# Shaping a nanobody against a CheW-like protein

The target is a CheW-like domain-containing protein from Betaproteobacteria: MTPRDSSIESMMGAIDAGAEQAQALLLEYRRGHHVALPPHTVQDHLALTGLLDAPDAPYYCVGNMVWQGETLPVWDLNALLRAYADVKAPAASHVLVIAYQAVPGASLQYHALCAPAELPDIMVSDDMQCALPADSDLWPLIAISCFSHEGRAVPVLDTARLCLLRDA

The starting binder is a 116-residue nanobody: QVQLQESGGGLVQAGGSLRLSCAASGNTSSIDLMGWYRQAPGKEREFVAGIYGDGTYYADSVKGRFTISRDNAKNTVYLQMNSLKPEDTAVYYCAALKLRPLKRYWGQGTQVTVSS

Predicted complex (target, then binder):
Amino acid sequence: MTPRDSSIESMMGAIDAGAEQAQALLLEYRRGHHVALPPHTVQDHLALTGLLDAPDAPYYCVGNMVWQGETLPVWDLNALLRAYADVKAPAASHVLVIAYQAVPGASLQYHALCAPAELPDIMVSDDMQCALPADSDLWPLIAISCFSHEGRAVPVLDTARLCLLRDA
Amino acid sequence: QVQLQESGGGLVQAGGSLRLSCAASGNTSSIDLMGWYRQAPGKEREFVAGIYGDGTYYADSVKGRFTISRDNAKNTVYLQMNSLKPEDTAVYYCAALKLRPLKRYWGQGTQVTVSS
Repeated sequence: MTPRDSSIESMMGAIDAGAEQAQALLLEYRRGHHVALPPHTVQDHLALTGLLDAPDAPYYCVGNMVWQGETLPVWDLNALLRAYADVKAPAASHVLVIAYQAVPGASLQYHALCAPAELPDIMVSDDMQCALPADSDLWPLIAISCFSHEGRAVPVLDTARLCLLRDA
Repeated sequence: QVQLQESGGGLVQAGGSLRLSCAASGNTSSIDLMGWYRQAPGKEREFVAGIYGDGTYYADSVKGRFTISRDNAKNTVYLQMNSLKPEDTAVYYCAALKLRPLKRYWGQGTQVTVSS
């Protein structure tokens, strides 16, 4: 069994022993509902323009975009989490480009998520830790931890677990 | 491809119990997770309970009242629903999930109606 690490400390990288807080970026994927991302996984946050059609993509993919010469799929996290076939793609104003590694030490790969215009940051401490929300069967598969913020559970995403869901 | 068939729905008085069954057929060895969702009139479909690997997972609204279980020999998942409330009235859908690539399979649904 893996020793228990604070996900906040892992999310923020090398944190001093005795550090009480870590920075997290909040991604609102549905009104009033957020996930958290470690700042080092966030590569870019830009207006959604030039979205390319992806007609054979899964229902939670709203299209493709070109970023730094690379074509990235753009996923609607709300659609993914709701887990049924007739979920409409929401209107998103922005995209968030995130990085992941397929295995530890591999080259960085990139993926895009629908995002709002604002990407607030907060300081999170271990005493905010809480249980994952019980509103999606995917949370145990794609989140590494969870903290409570303003009366709601905020899962901390594992970008590799999330992004590798598309692989055969 | 996977086919799912629900059974066991019906009308029951508040405080009563029902047991739903979901039989899976087809390429069942590719299924990573099975579970139940429900949809009440005018509401979005919501997660109820899931079973994956050796673990179970429950929505907060049903925890302690509903129990999910599996009979691997029959490729069947069950949802035991106790202490039913009118709020539990919904169409209940069996779901199966294949990871990599993410694919979901749905049954046709079975109606559960809880009268007061």

The site combines helical target residues, including Leu80, Pro140 and Leu141, with loops bearing Tyr60, Ala83, Asp137 and Leu165. The nanobody meets it with framework residues and all three CDR loops. Numbering runs sequentially along each chain and follows no antibody scheme.

All structures and binding effects here are model predictions, not experimental findings. Each variant is built on, and compared with, the best design so far, called the incumbent.

## 1. L33I and P101Q

The binder's Leu33, in CDR1, rests on the target's Asp137, and Pro101, in CDR3, on Ala168. L33I with P101Q would impair recognition: true or false?

True, predicted recognition is greatly impaired, and the starting design stays. The variant has no reliable pose, so its contacts offer no explanation. Losing proline's rigid ring may loosen CDR3, but the two mutations cannot be judged separately.

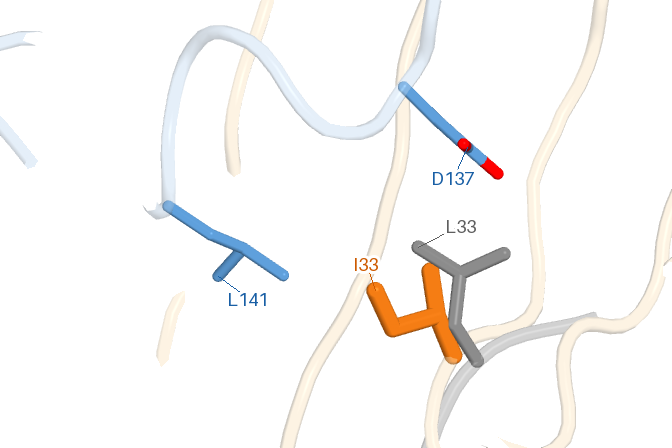
L33I beside the target's Asp137 and Leu141, with the old side chain gray, the new one orange and target residues blue. Only one of the repeated predictions is pictured each time, with dashes for its possible hydrogen bonds; the text counts only contacts that most of the models share.

## 2. L33S and R100E

The binder's Leu33 touches the target's Asp137, while Arg100 in CDR3 lies against Asp167. Is binding preserved, improved or reduced following L33S and R100E?

Predicted binding is reduced, and neither mutation is kept. The model cannot place this variant with confidence. Glutamate near the acidic Asp167 could be repelled, though serine's share in the result is unknown.

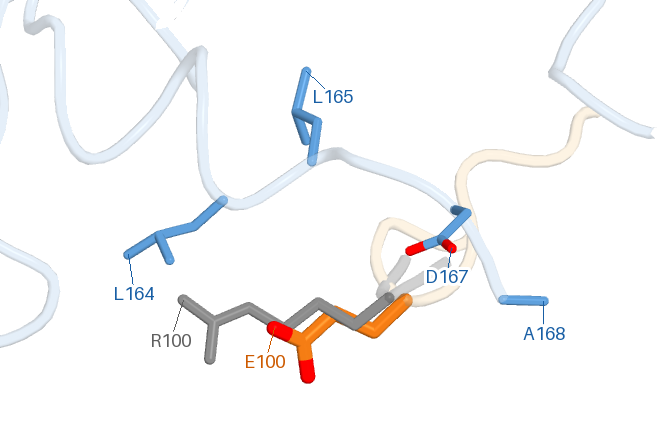
R100E with the target's Leu164, Leu165, Asp167 and Ala168.

## 3. Y57Q and R100G

Tyr57 in CDR2 hydrogen-bonds to the target's Pro133 backbone and touches Ala134 and Pro140, and the binder's Arg100 lies against Asp167. How would you characterise the effect of Y57Q with R100G?

Favourable: predicted binding improves, and this variant becomes the incumbent. Gln57 keeps the Pro140 contact and bonds to the backbone of the target's Ser136. Gly100 only grazes the target, but the binder's Leu102 gains contact with Leu165. Glycine may let CDR3 settle differently, although either mutation could account for the gain.

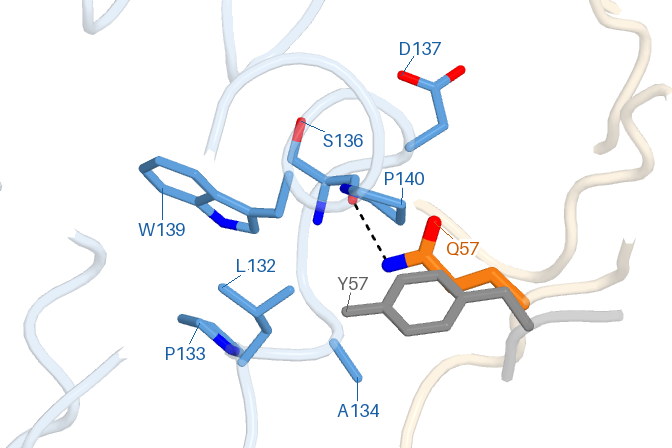
Y57Q among the target's Pro133, Ala134, Ser136 and Pro140.

## 4. L99R and L102F

In CDR3, Leu99 touches the target's Leu165. Leu102 sits against Tyr60, Leu80 and Leu165, with a backbone hydrogen bond to the last. Are L99R and L102F together a neutral change?

No, they are predicted to be detrimental, and both are dropped. Arg99 hardly reaches Leu165. Phe102 keeps the leucine's neighbours and adds the target's Leu138, but loses the backbone bond. A charge may suit this nonpolar surface poorly, or the ring may be too bulky.

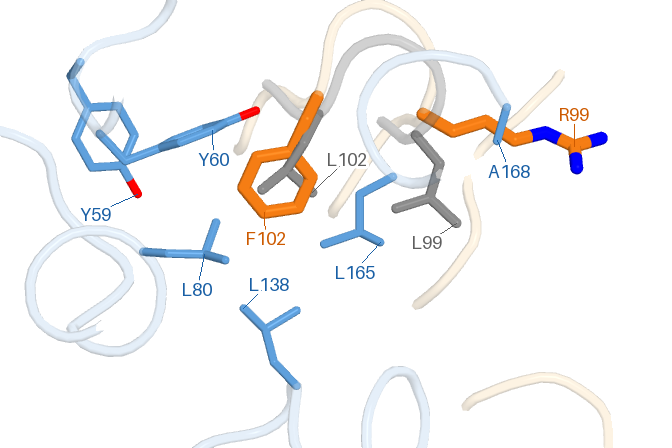
L102F and L99R with the target's Tyr60, Leu80, Leu138 and Leu165.

## 5. L33S and L99I

The binder's Leu33 now only brushes the target's Asp137 and Leu141, while Leu99 rests on Leu165. In the model, do L33S and L99I tighten or loosen the complex?

They tighten it, and both are carried forward. Ser33 skims Asp137, and Ile99 retains Leu165. The new contacts arise elsewhere: the binder's Tyr37 and Leu97 meet Asp137, and Phe47 meets Ala134. A smaller residue at 33 may let this target loop come closer, but serine also appeared in the unsuccessful variant 2, so it cannot take sole credit.

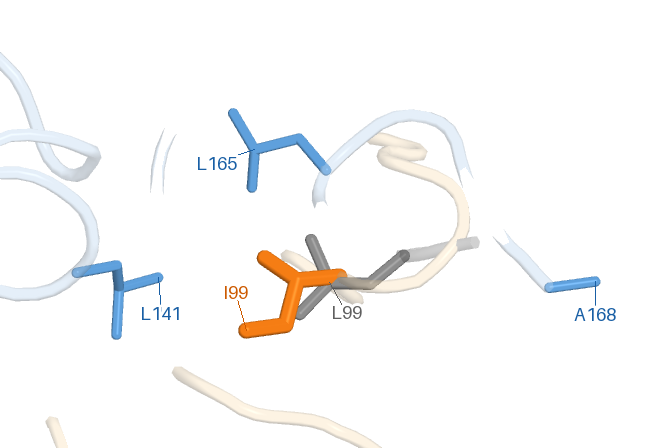
L99I near the target's Leu141, Leu165 and Ala168.

## 6. L102I

The binder's Leu102 touches the target's Leu165, and their backbones share a hydrogen bond. L102I would impair recognition: true or false?

False, predicted recognition improves, and this variant is the new incumbent. Ile102 nestles against the target's Tyr60, Leu80 and Leu138, with a backbone hydrogen bond to Tyr60. The binder's Asp32 also gains contact with Leu141 and a salt bridge to Arg166. Leucine and isoleucine are the same size, so the earlier branching of isoleucine probably fits this hydrophobic patch better and reseats the surrounding loops.

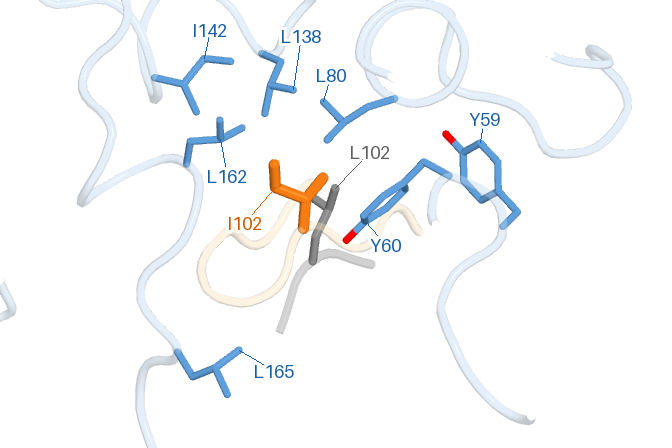
L102I amid the target's Tyr60, Leu80, Leu138 and Leu165.

## 7. D32N and G100K

Asp32 in CDR1 touches the target's Leu141 and pairs with Arg166, whose backbone bonds to that of the binder's Gly100. Is binding preserved, improved or reduced following D32N and G100K?

Predicted binding is sharply reduced, so the incumbent stands. Asn32 just brushes Leu141, Lys100 skims Asp167 and Ala168, and both links to Arg166 disappear. Neutral asparagine cannot form a salt bridge, and lysine may restrict a backbone shape that glycine allows. Either could contribute.

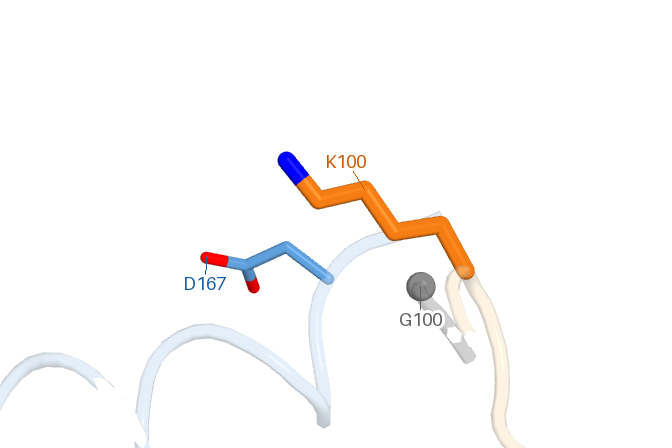
G100K near the target's Asp167, with the old binder laid onto the new pose.

## 8. I99R

The binder's Ile99 lies against the target's Leu141 and makes a backbone hydrogen bond to Arg166. How would you characterise the effect of I99R?

Strongly unfavourable: predicted binding suffers badly, and isoleucine stays. Arg99 touches Leu165 instead, and the binder's Asp32 loses its salt bridge. A long, positive side chain probably sits poorly among leucines and near the target's own Arg166, which also fits variant 4.

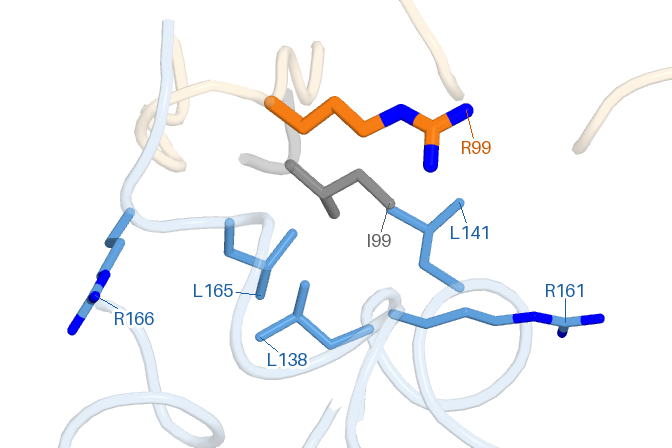
I99R with the target's Leu141, Arg161, Leu165 and Arg166.

## 9. P101Y

The binder's Pro101 now rests on the target's Leu165. Is P101Y a neutral change as far as binding goes?

No, it is predicted to be highly detrimental and is discarded. The pose shifts, with Tyr101 against the target's Arg166 and Ala168. CDR3 makes new backbone bonds to Arg166 and Asp167, but the binder's Asp32 loses both Leu141 and its salt bridge. Proline may hold the loop in a useful shape, as variant 1 also suggests.

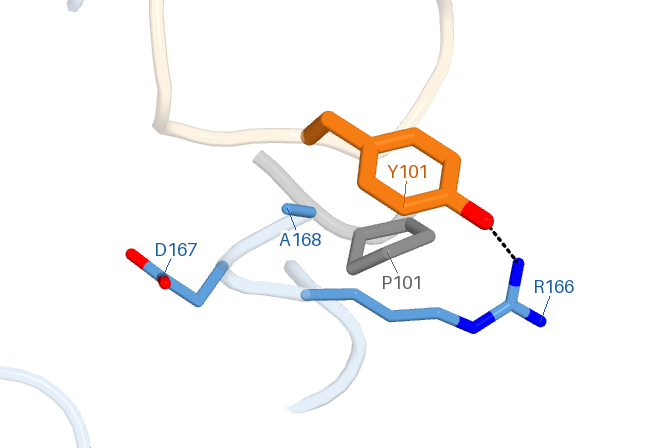
P101Y by the target's Arg166, Asp167 and Ala168, with the old binder laid onto the new pose.

## 10. D32E and Y58E

The binder's Asp32 contacts the target's Leu141 and Arg166, while Tyr58 in CDR2 only grazes Ala134. In the model, do D32E and Y58E tighten or loosen the complex?

They loosen it greatly, and neither is kept. Glu32 touches Leu141 but forms no salt bridge, despite keeping the charge. Glu58 still grazes Ala134, and the binder's Leu97 and Ile99 lose Leu141. Glutamate may be too long at 32, or an added negative charge at 58 may be unwelcome near the target's acidic loop.

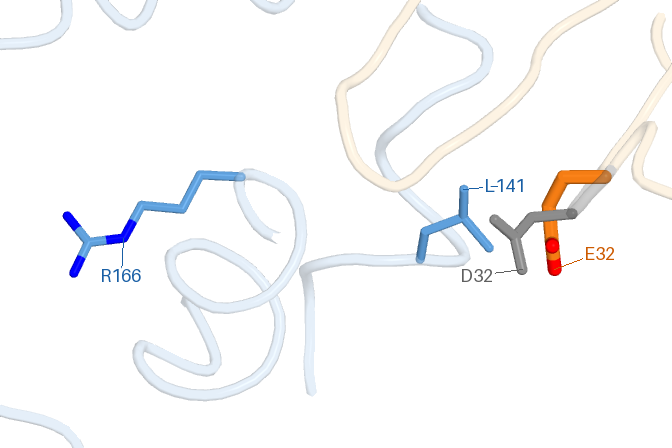
D32E beside the target's Leu141 and Arg166.

## 11. Y52D and L97A

Tyr52 in CDR2 lies on the target's Pro140, and Leu97 in CDR3 spans Asp137, Leu138 and Leu141. Y52D with L97A would impair recognition: true or false?

True, predicted recognition is severely impaired, and the incumbent remains. No dependable pose emerges. Both mutations remove nonpolar surface that covers the target, a plausible cause, though their shares are unknown.

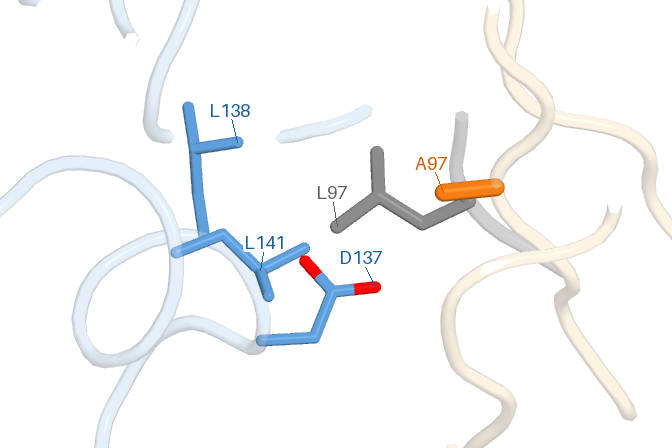
L97A with the target's Asp137, Leu138 and Leu141, the variant being laid onto the earlier design's pose.

## 12. G100N and I102L

The binder's Gly100 shares a backbone bond with the target's Arg166. Ile102 touches Tyr60, Leu80 and Leu138 and bonds to Tyr60. Is binding preserved, improved or reduced following G100N and I102L?

Predicted binding is reduced, and both are set aside. Asn100 merely brushes the target's Leu164. Leu102 gives up Leu138 and returns to its backbone bond with Leu165, while Asp32 loses its salt bridge. This largely reverses variant 6, so leucine probably contributes, though asparagine may too.

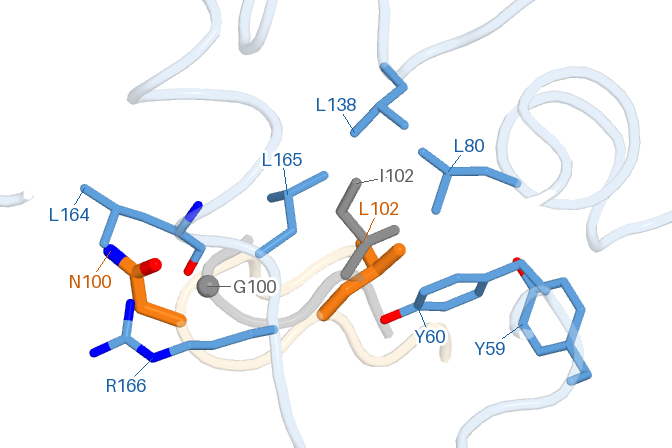
I102L and G100N with the target's Tyr60, Leu80, Leu138, Leu164, Leu165 and Arg166.

## 13. R104F

Arg104 in CDR3 forms a salt bridge with the target's Asp137, hydrogen-bonds to the Leu80 backbone and touches Ala83. How would you characterise the effect of R104F?

Very unfavourable: predicted binding falls steeply, and arginine stays. The variant's placement is uncertain. Phenylalanine offers neither a charge nor a side-chain hydrogen-bond donor, so it likely removes an anchor joining two parts of the site.

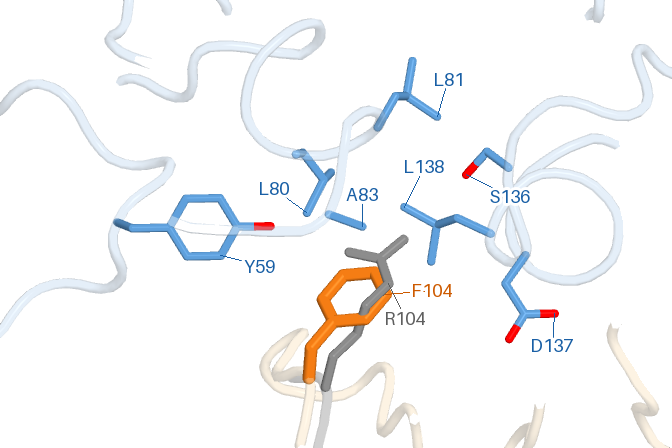
R104F among the target's Leu80, Ala83, Ser136 and Asp137.

## 14. D32N and I99R

The binder's Asp32 and Ile99 both touch the target's Leu141 and engage Arg166, by a salt bridge and a backbone bond respectively. Are D32N and I99R together a neutral change?

No, they are predicted to be very detrimental, and the incumbent holds. Asn32 keeps Leu141, Arg99 scarcely meets Leu165, and neither engages Arg166. I99R alone carries a large predicted cost, so this variant says little about asparagine.

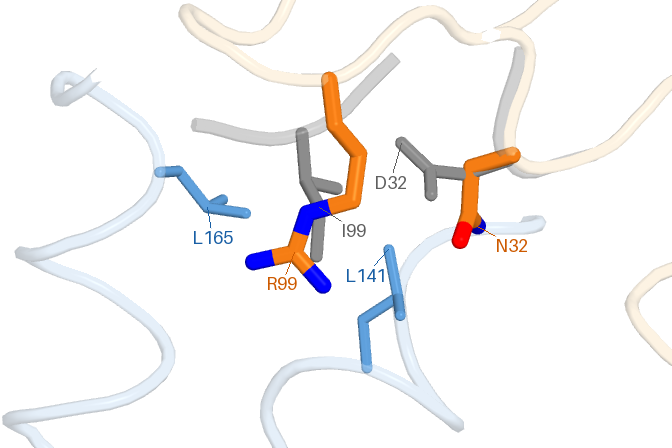
I99R and D32N near the target's Leu141 and Leu165, with the old binder laid onto the new pose.

## 15. I102A

The binder's Ile102 sits against the target's Tyr60, Leu80 and Leu138, with a backbone bond to Tyr60. In the model, does I102A tighten or loosen the complex?

It loosens it considerably, and isoleucine is retained. Ala102 keeps Tyr60, loses Leu80 and Leu138, and touches and bonds to Leu165. The Asp32 salt bridge disappears too. A methyl group is probably too small to seat the loop in this patch.

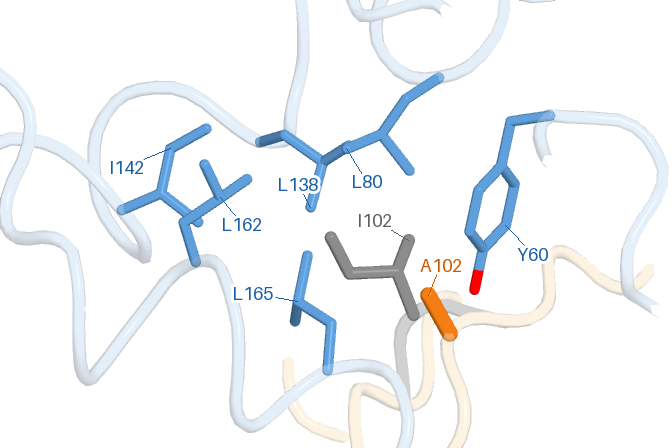
I102A with the target's Tyr60, Leu80, Leu138 and Leu165.

## The resulting design

The best design is variant 6, carrying L33S, Y57Q, L99I, R100G and L102I. It is predicted to bind far better than the starting nanobody, with a confidently modelled interface.

Its sequence is: QVQLQESGGGLVQAGGSLRLSCAASGNTSSIDSMGWYRQAPGKEREFVAGIYGDGTQYADSVKGRFTISRDNAKNTVYLQMNSLKPEDTAVYYCAALKIGPIKRYWGQGTQVTVSS

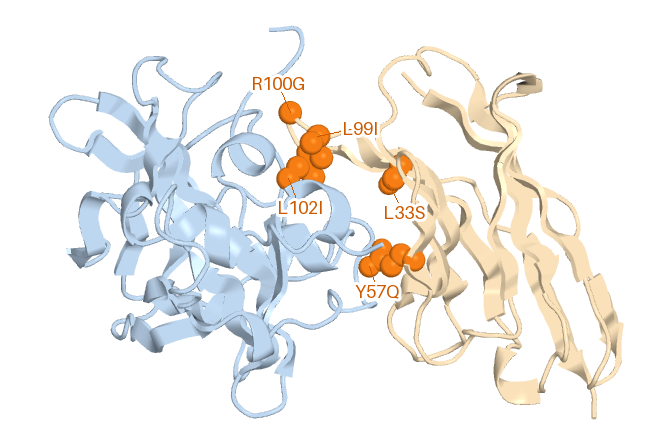
The whole final complex, with the target pale blue, the binder pale orange and side chains that differ from the start as orange spheres.

## What does this target want from a binder?

The predictions favour a closely fitted CDR3, and single mutations give the clearest evidence. Binder position 102 does best with isoleucine against the target's Tyr60, Leu80 and Leu138. Position 104 favours arginine paired with Asp137, position 99 a nonpolar side chain beside Leu141, and position 101 its proline.

Paired mutations lend weaker support to flexible glycine at 100, nonpolar cover from Tyr52 and Leu97, and a short acidic side chain at 32. The salt bridge from Asp32 to the target's Arg166 is missing from every later variant that can be placed. Ser33 and Gln57 belong to predicted gains without being isolated. The framework's Tyr37, Glu44, Arg45, Phe47 and Trp106 contact the target around Ala83 and Asp137 but are untested.

The predictions argue against arginine at 99, tyrosine at 101, shrinking 102 to alanine and replacing the charge at 104 with an aromatic ring. They also discourage trading the hold on Leu138, Leu141 and Arg166 for new contacts along the target's C-terminal tail.